Swaps in a minibinder against a pyridoxamine 5'-phosphate oxidase family protein

The target is a pyridoxamine 5'-phosphate oxidase family protein from Actinomadura.

Target sequence: MTNIVKLTKRAETFVSDAQVGVLTTLRPDGTPHSVPVCFTYDSGAGLVRVLTRAASRKARNVIASPGGRATICQVTGPKFLSMEGTAEVSGERARVEEGARWYAKRYAYAPPSPPDRVVIEIAVDRVLDGIS

Starting binder sequence: MSEPIEVTFKDGSVRELLKAHFKKIGKHKYVFFLFRDESGREYAIVNNIESDNVEDAVEAVKNAPYPLEFEADDDFDEPLFS

Structure prediction before any mutation:
């Protein structure tokens, strides 16, 4: 059996409502960088995905910190879901295109496809929510 | 020459509005503002908004007790929101 962290049913419903999330990564000097992003959550793989450009600060932060942590937080009024885990960047065509398929399902349109498009993948192993 | 748009926030700070960008994401509508404070620092505000009118959106964010504010860096102007 896999060790994928499982969201509660209420958290699954909350995250299914497509919204902007806040991605936090760490700069090389250890300070946090937080920006609004579109993101997806693949519950079967326990994976958060963020499509971006390779040159973006968020991608460079993850590349510079192998095995480092990142978080995604979705907030609506008093409710929130925070998902944390080990982050990795991939430019591999198959992984980027899978990220694009997840993006299109969640946001109902194709994501931008810049030539240096990469995917940030967060293997979620820690969840905090306030969805009651 | 046009005058800069200055906005007085609830905490009393006066900030210059540089850009406004509206985007529908799922069923939710957002405004992405870029502001400059009195020290010259640039930062973004992201707010859920029903209107696509800049004046309505400014009223909402200037009166918000805790707006979501972010550092303005090279990631703000290249979001994957389209």
């Amino acid at each position: 059996m896999t060790n994928i962290v499982k969201l509660t049913k209420r958290a699954e419903t909350f995250v299914s409502d497509a919204q902007v999330g806040v991605l936090t990564t760490l700069r090389p000097d250890g300070t946090p960088h937080s920006v609004p992003v579109c993101f997806t959550y693949d519950s079967g793989a326990g994976l958060v995905r963020v499509l971006t450009r390779a040159a973006s600060r968020k991608a460079r932060n993850v590349i510079a910190s192998p095995g480092g942590r990142a978080t995604i937080c979705q907030v609506t009024g008093p409710k929130f879901l925070s998902m944390e885990g080990t982050a990795e960047v991939s430019g591999e065509r198959a992984r980027v295109e899978e990220g694009a398929r997840w993006y299109a399902k969640r946001y109902a349109y194709a994501p931008p496809s810049p030539p240096d498009r990469v995917v940030i993948e967060i293997a979620v192993d820690r969840v905090l929510d306030g969805i009651s | 020459m046009s005058e800069p748009i200055e906005v007085t926030f609830k905490d009393g700070s006066v900030r210059e509005l540089l850009k406004a960008h509206f985007k529908k994401i799922g069923k939710h509508k957002y405004v992405f503002f870029l502001f400059r404070d009195e020290s010259g620092r640039e930062y973004a505000i992201v707010n859920n908004i029903e209107s696509d009118n800049v004046e309505d959106a400014v009223e909402a964010v200037k009166n918000a007790p805790y707006p979501l504010e972010f550092e303005a860096d090279d990631d703000f102007d290249e979001p994957l929101f389209s």

Every structure and binding outcome described here is a computed prediction, not a measurement.

Trial 1. Two binder swaps, aspartate 75 to proline and leucine 80 to tyrosine, are together predicted to be harmless, with no gain. In the binder's second helix, Asp75 lies against target His33, Ser56 and Arg57, hydrogen-bonds to the backbone of Arg57 and Lys58, and forms a salt bridge with Lys58. Proline loses all of this. However, binder Asp74 takes over some of these contacts and Tyr80 hydrogen-bonds to the backbone of target Cys38, which may compensate. The starting sequence remains the working design.

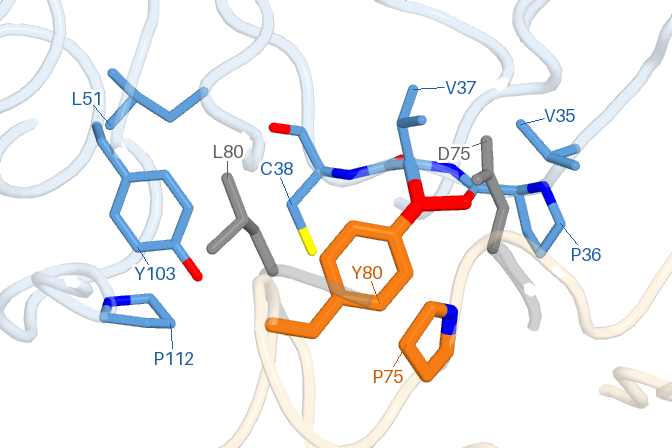
Leucine 80 to tyrosine and aspartate 75 to proline, with old side chains gray, new ones orange, and target residues, including Val35, Pro36 and Cys38, blue. The close-ups each come from a single predicted structure, whose polar contacts are dashed; the description keeps to bonds found in a majority of the models.

Trial 2. Lysine 23 to phenylalanine, in the binder's second strand, is expected to hurt. Lys23 has no lasting contact with the target, yet the variant cannot be placed on the target reliably, so contacts offer no explanation. Lys23 stays.

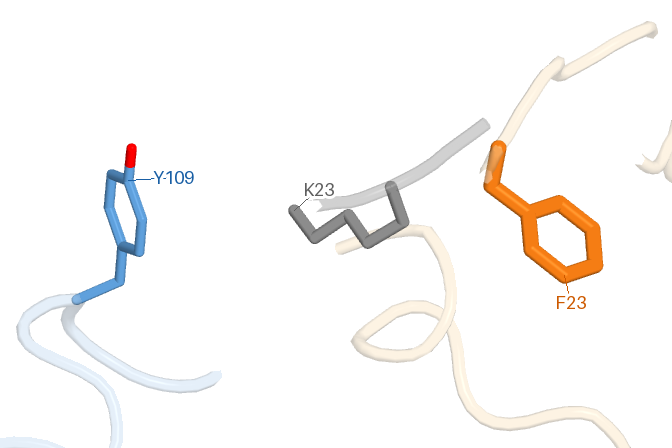
Lysine 23 to phenylalanine, with target Tyr109.

Trial 3. With lysine 24 to leucine and phenylalanine 81 to isoleucine, computed binding holds level. Binder position 24 loses its backbone hydrogen bond to target Tyr109, while position 81 only grazes the target before and after. Binder Asp75 loses its hold on target Ser56 and Arg57 but bonds to Thr52, and binder Asp73 pairs with target Lys58. The changes seem to balance, and neither swap is kept.

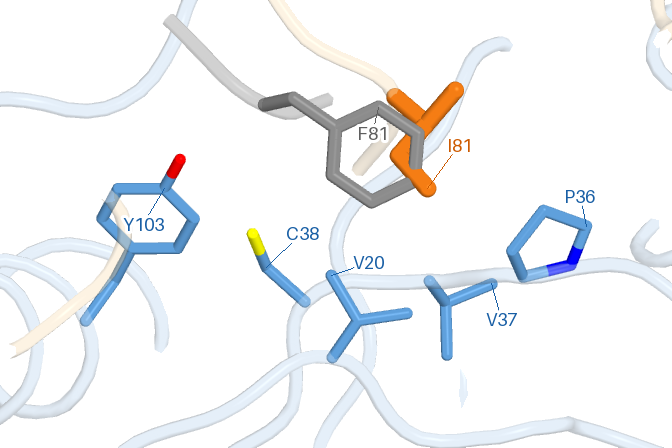
Phenylalanine 81 to isoleucine, with target residues including Cys38 and Tyr103.

Trial 4. Glutamate 71 to lysine is predicted to be harmless. Reversing the charge in this binder loop removes a salt bridge with target Arg27, and binder Glu78 also loses touch with target Arg53. Both links appear dispensable in this design, but with nothing gained, Glu71 stays.

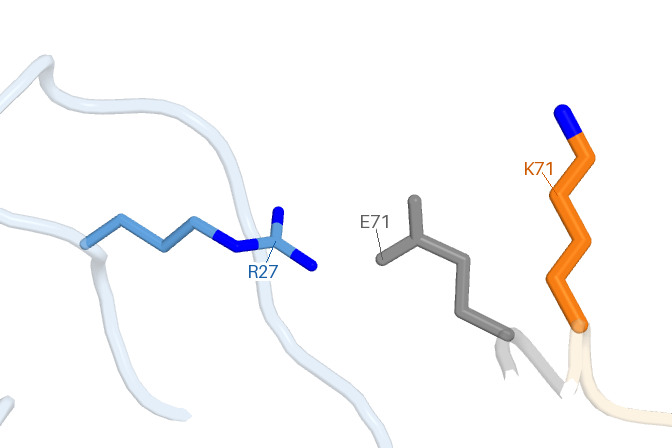
Glutamate 71 to lysine, with target Arg27.

Trial 5. Leucine 80 to phenylalanine is expected to neither help nor hurt. Leu80 brushes target Cys38, and the larger ring only brushes Cys38 and Tyr103, so it probably buries little extra surface. Binder Pro79 gains a contact with target Pro112. The working design is unchanged.

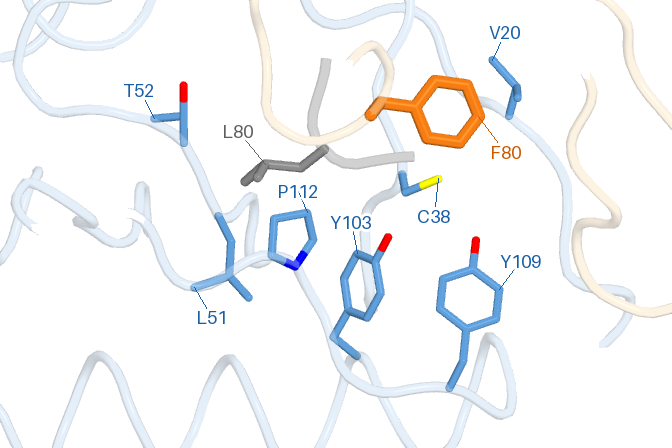
Leucine 80 to phenylalanine, with target residues including Cys38, Tyr103 and Pro112.

Trial 6. Proline 79 to methionine is predicted to boost binding greatly. Pro79, in the binder's second helix, makes no consistent target contact, whereas methionine rests on Val35 and Pro36 of a target strand. A long, flexible, nonpolar side chain plausibly suits this hydrophobic patch, and removing proline may also ease the helix. Binder Asp73, Glu78 and Ser82 gain contacts with target Arg27, Ser56 and Lys58 respectively, while Asp75 gives up some of its own. The variant becomes the working design.

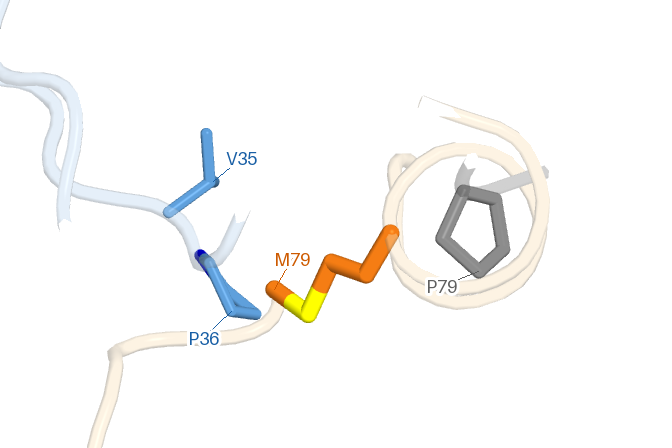
Proline 79 to methionine, with target Val35 and Pro36.

Trial 7. Lysine 19 to glutamate and glutamate 55 to lysine give what is expected to be a stronger binder. Neither position, in the binder's second strand and first helix, engages the target before or after. Binder Asp73 trades target Arg27 for His33 and Asp75 settles against His33 and Val35, while Glu78 and Ser82 each lose a contact. The benefit is presumably indirect and cannot be assigned to either swap. Both enter the working design.

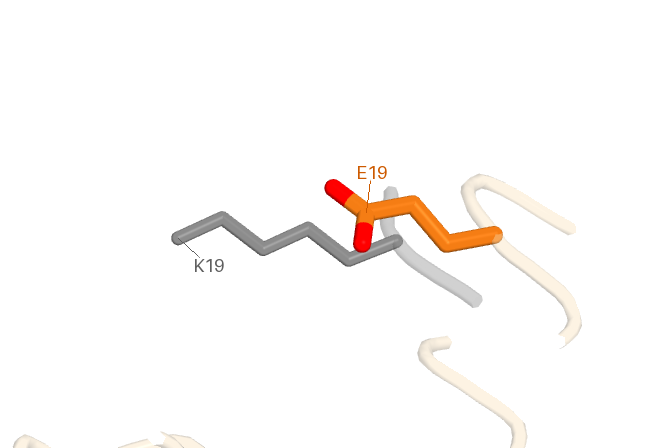
Lysine 19 to glutamate, with no target residue near enough to draw.

Trial 8. With aspartate 75 to arginine and glutamate 78 to lysine, computed binding goes down sharply. In the working design both binder acids pair with target Lys58, and Glu78 also lies against Thr52 and Arg53 and hydrogen-bonds to them. The new side chains lose these contacts, the binder shifts, and its Met79 leaves target Pro36, Val37 and Cys38. Repulsion from this basic patch is a likely cause, though the swaps cannot be separated. Both are dropped.

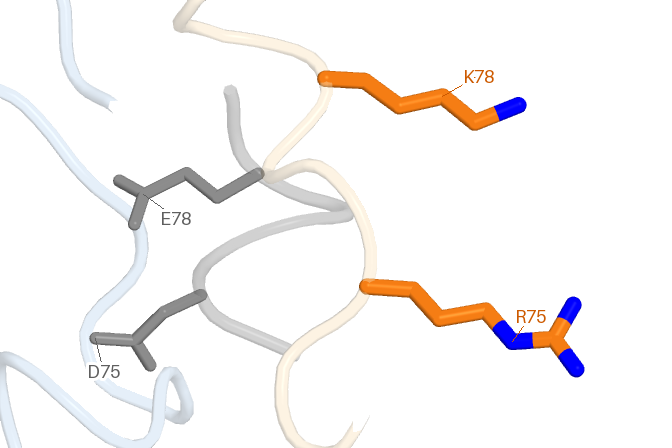
Aspartate 75 to arginine and glutamate 78 to lysine, with the old binder laid onto the new pose and no target residue near enough to draw.

Trial 9. Aspartate 77 to tyrosine is predicted to be helpful. Neither side chain at this position in the binder's second helix holds a contact with the target, so the interface does not account for the gain. One possibility is that tyrosine steadies an acid-rich stretch of the binder. Tyr77 joins the working design.

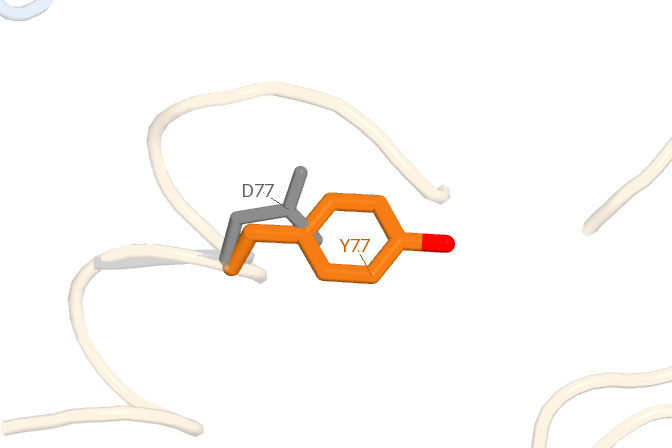
Aspartate 77 to tyrosine, with no target residue near enough to draw.

Trial 10. Glutamate 78 to methionine is predicted to be very harmful. Methionine still lies against target Arg53 and also reaches Ser56, but it cannot replace glutamate's hydrogen bond to Thr52 or its salt bridge with Lys58. This single swap suggests that the site needs the carboxylate as well as a side chain of about that size. Glu78 stays.

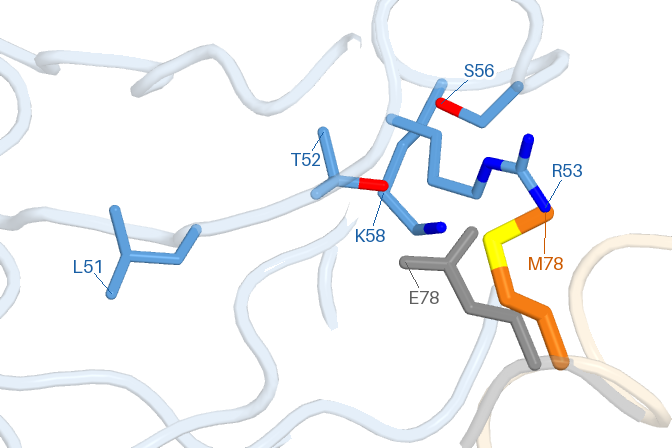
Glutamate 78 to methionine, with target residues including Thr52, Arg53, Ser56 and Lys58.

Trial 11. Histidine 28 to alanine with glutamate 78 to lysine yields what is expected to be a much weaker binder. His28, in the binder's third strand, hydrogen-bonds to target Asp17 and leans on Gln19. Alanine cannot make that side-chain bond, and Lys78 would bring a positive charge toward target Lys58. No dependable binding arrangement emerges, and the share due to His28 is unknown. Neither swap is kept.

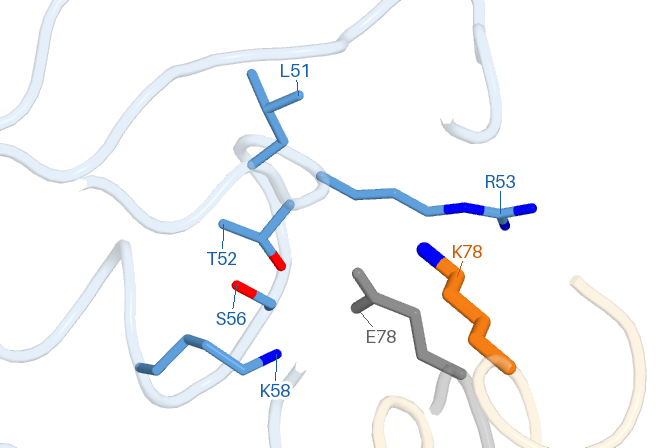
Glutamate 78 to lysine, with the variant laid onto the earlier design's pose and target residues including Thr52, Arg53 and Lys58.

Trial 12. Phenylalanine 70 to alanine and glutamate 78 to glutamine are together predicted to diminish binding severely. From a binder loop, Phe70 covers target Val22, Ser34, Val35 and Pro36, a surface too broad for alanine. Glutamine keeps the shape of glutamate without the charge that pairs with target Lys58. The variant's position on the target is uncertain, and either loss could be responsible. The working design stands.

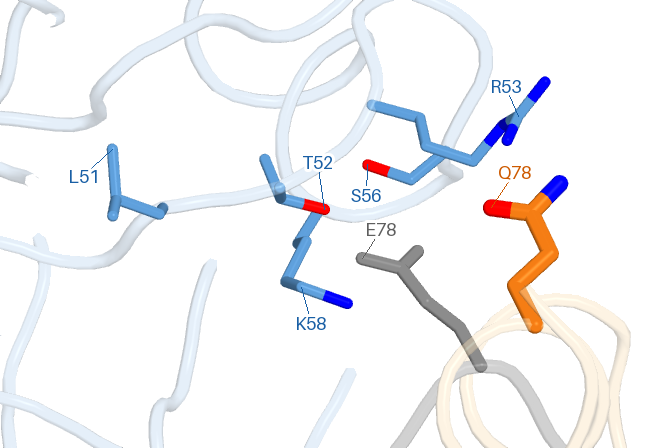
Glutamate 78 to glutamine, with target residues including Thr52, Arg53 and Lys58.

Trial 13. For valine 46 to alanine with phenylalanine 76 to alanine, computed binding goes down steeply. Val46, in the binder's fourth strand, grazes target Pro36, and Phe76, in the second helix, sits against it. Both alanines lose Pro36, with Ala76 only skimming target Val35. Binder Phe32 closes in on Pro36, but the pair probably leaves a gap in the nonpolar packing and may loosen the binder's own core. Both are discarded.

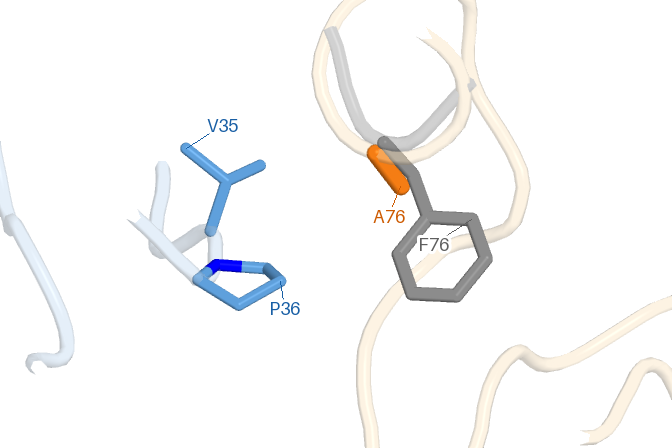
Phenylalanine 76 to alanine, with target Val35 and Pro36.

Trial 14. Tyrosine 30 to glutamate and glutamate 71 to valine are expected to hurt badly. Tyr30, in the binder's third strand, lies on target Val20 and hydrogen-bonds to its backbone, while glutamate hardly reaches it. Val71 loses the salt bridge with target Arg27, and binder Phe70 slips off target Ser34. Since that bridge was dispensable in trial 4, losing Tyr30 is the likelier cause, although it is not tested alone. Neither swap is carried forward.

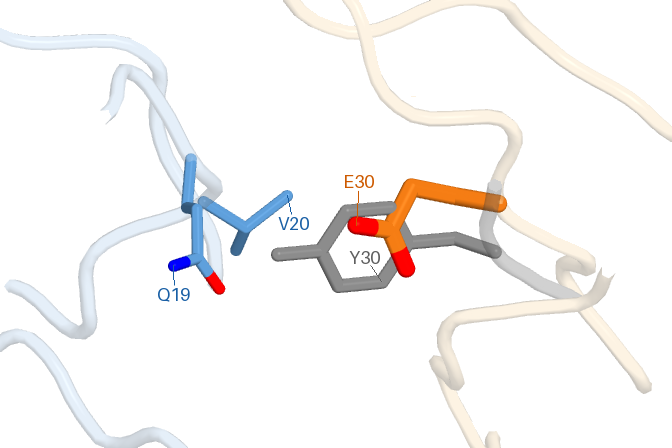
Tyrosine 30 to glutamate, with target Gln19 and Val20.

Trial 15. Phenylalanine 32 to tyrosine is predicted to be harmful. Phe32, also in the binder's third strand, lightly touches target Pro36. Tyrosine grazes Val20 as well but forms no hydrogen bond with the target, and binder Ile25 loses contact with target Gln19. The added hydroxyl may fit poorly in these nonpolar surroundings. Phe32 stays.

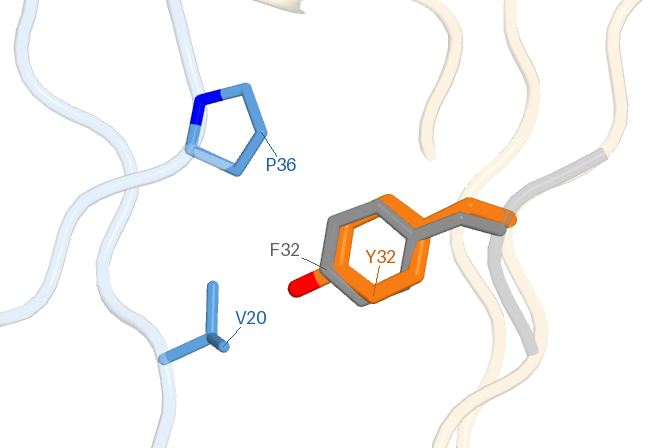
Phenylalanine 32 to tyrosine, with target Val20 and Pro36.

Trial 16. Aspartate 75 to asparagine is predicted to diminish binding greatly. The neutral amide hydrogen-bonds to target Lys58 and the Pro36 backbone, but loses the salt bridge and the bonds to the Arg57 and Lys58 backbone. Binder Phe76 and Ile25 also come off target Pro36 and Gln19. A carboxylate seems better suited to this site at the start of a target helix, where backbone NH groups are typically exposed. The proline in trial 1 may have been tolerated because binder Asp74 stepped in. Asp75 stays.

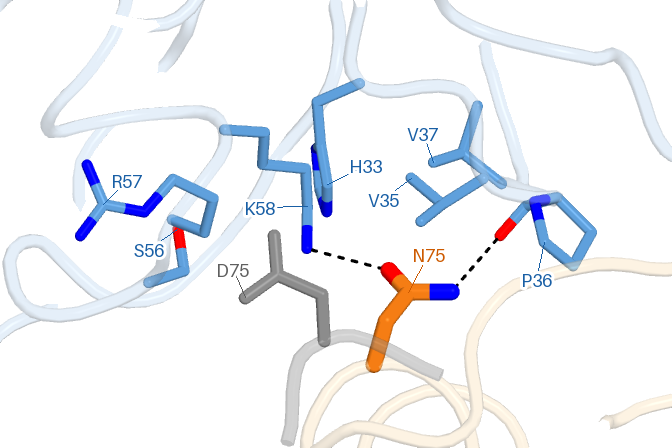
Aspartate 75 to asparagine, with target residues including Val35, Pro36, Arg57 and Lys58.

Trial 17. Serine 39 to asparagine leaves computed binding about where it is. Both are small polar residues, and neither engages the target from this binder loop. The swap is not kept.

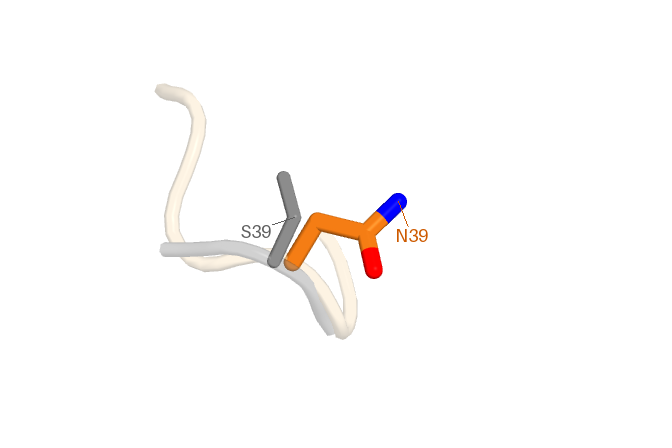
Serine 39 to asparagine, with no target residue near enough to draw.

Trial 18. Lysine 24 to proline is predicted to be harmless. Lys24 now only skims target Tyr109, while proline makes a backbone hydrogen bond to it, and binder Tyr30 adds a bond to target Gln19. As in trial 3, the link to Tyr109 seems to matter little. The working design keeps Lys24.

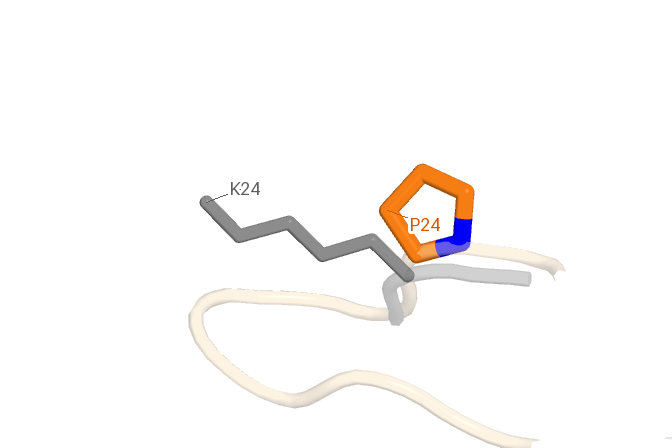
Lysine 24 to proline, with no target residue near enough to draw.

Trial 19. With aspartate 75 to glutamate, the design is expected to be a far weaker binder. Glutamate retains the salt bridge with target Lys58 and both backbone hydrogen bonds, but no longer nestles against Arg57 and Lys58, and binder Phe76 leaves target Pro36. The extra methylene may push the binder's helix out of place, which suggests that length matters here as well as charge. Asp75 stays.

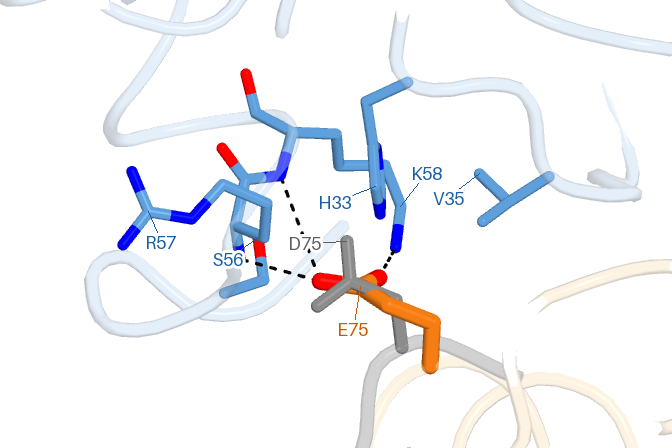
Aspartate 75 to glutamate, with target His33, Val35, Ser56, Arg57 and Lys58.

The best design is the working design from trial 9, carrying lysine 19 to glutamate, glutamate 55 to lysine, aspartate 77 to tyrosine and proline 79 to methionine. It is expected to be a much stronger binder than the start, and its interface is modelled with confidence.

Final binder sequence: MSEPIEVTFKDGSVRELLEAHFKKIGKHKYVFFLFRDESGREYAIVNNIESDNVKDAVEAVKNAPYPLEFEADDDFYEMLFS

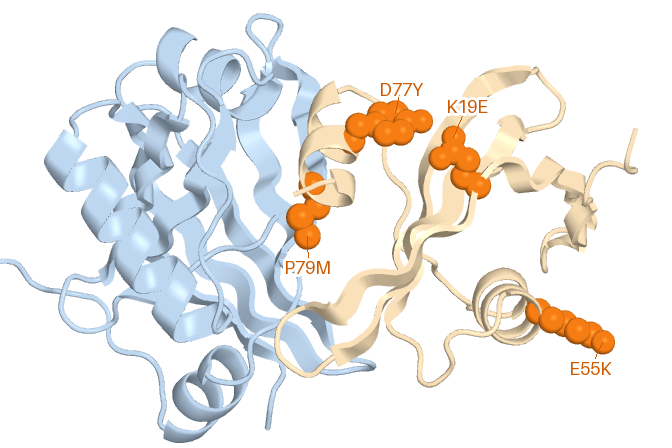
The whole final complex, with the target pale blue, the binder pale orange and the side chains that differ from the start as orange spheres.

The predictions favor a binder that covers the target's Val35 to Cys38 stretch with sizeable nonpolar side chains and meets target Lys58 with well-placed acids. Single swaps give the clearest support for binder Met79 on the nonpolar patch, the short carboxylate of Asp75 at the target's Arg57 and Lys58 backbone, and Glu78 between target Thr52 and Lys58. They also favor phenylalanine over tyrosine at binder position 32.

Binder Phe70 and Phe76 around target Pro36, Tyr30 on target Val20 and His28 at target Asp17 also look worth keeping, though each is changed only alongside another swap. Binder Ile25 lies against target Gln19, Val20 and Tyr107 but is untested. Away from the interface, the predictions prefer binder Tyr77 and the pair Glu19 and Lys55 for unclear reasons, while positions 24, 39, 71, 80 and 81 show some tolerance.

In the final design, the predictions argue against neutralizing or reversing the acids at binder positions 75 and 78, lengthening Asp75, or shrinking the nonpolar side chains around target Pro36. Phenylalanine at binder position 23, tried in the starting design, is also disfavored.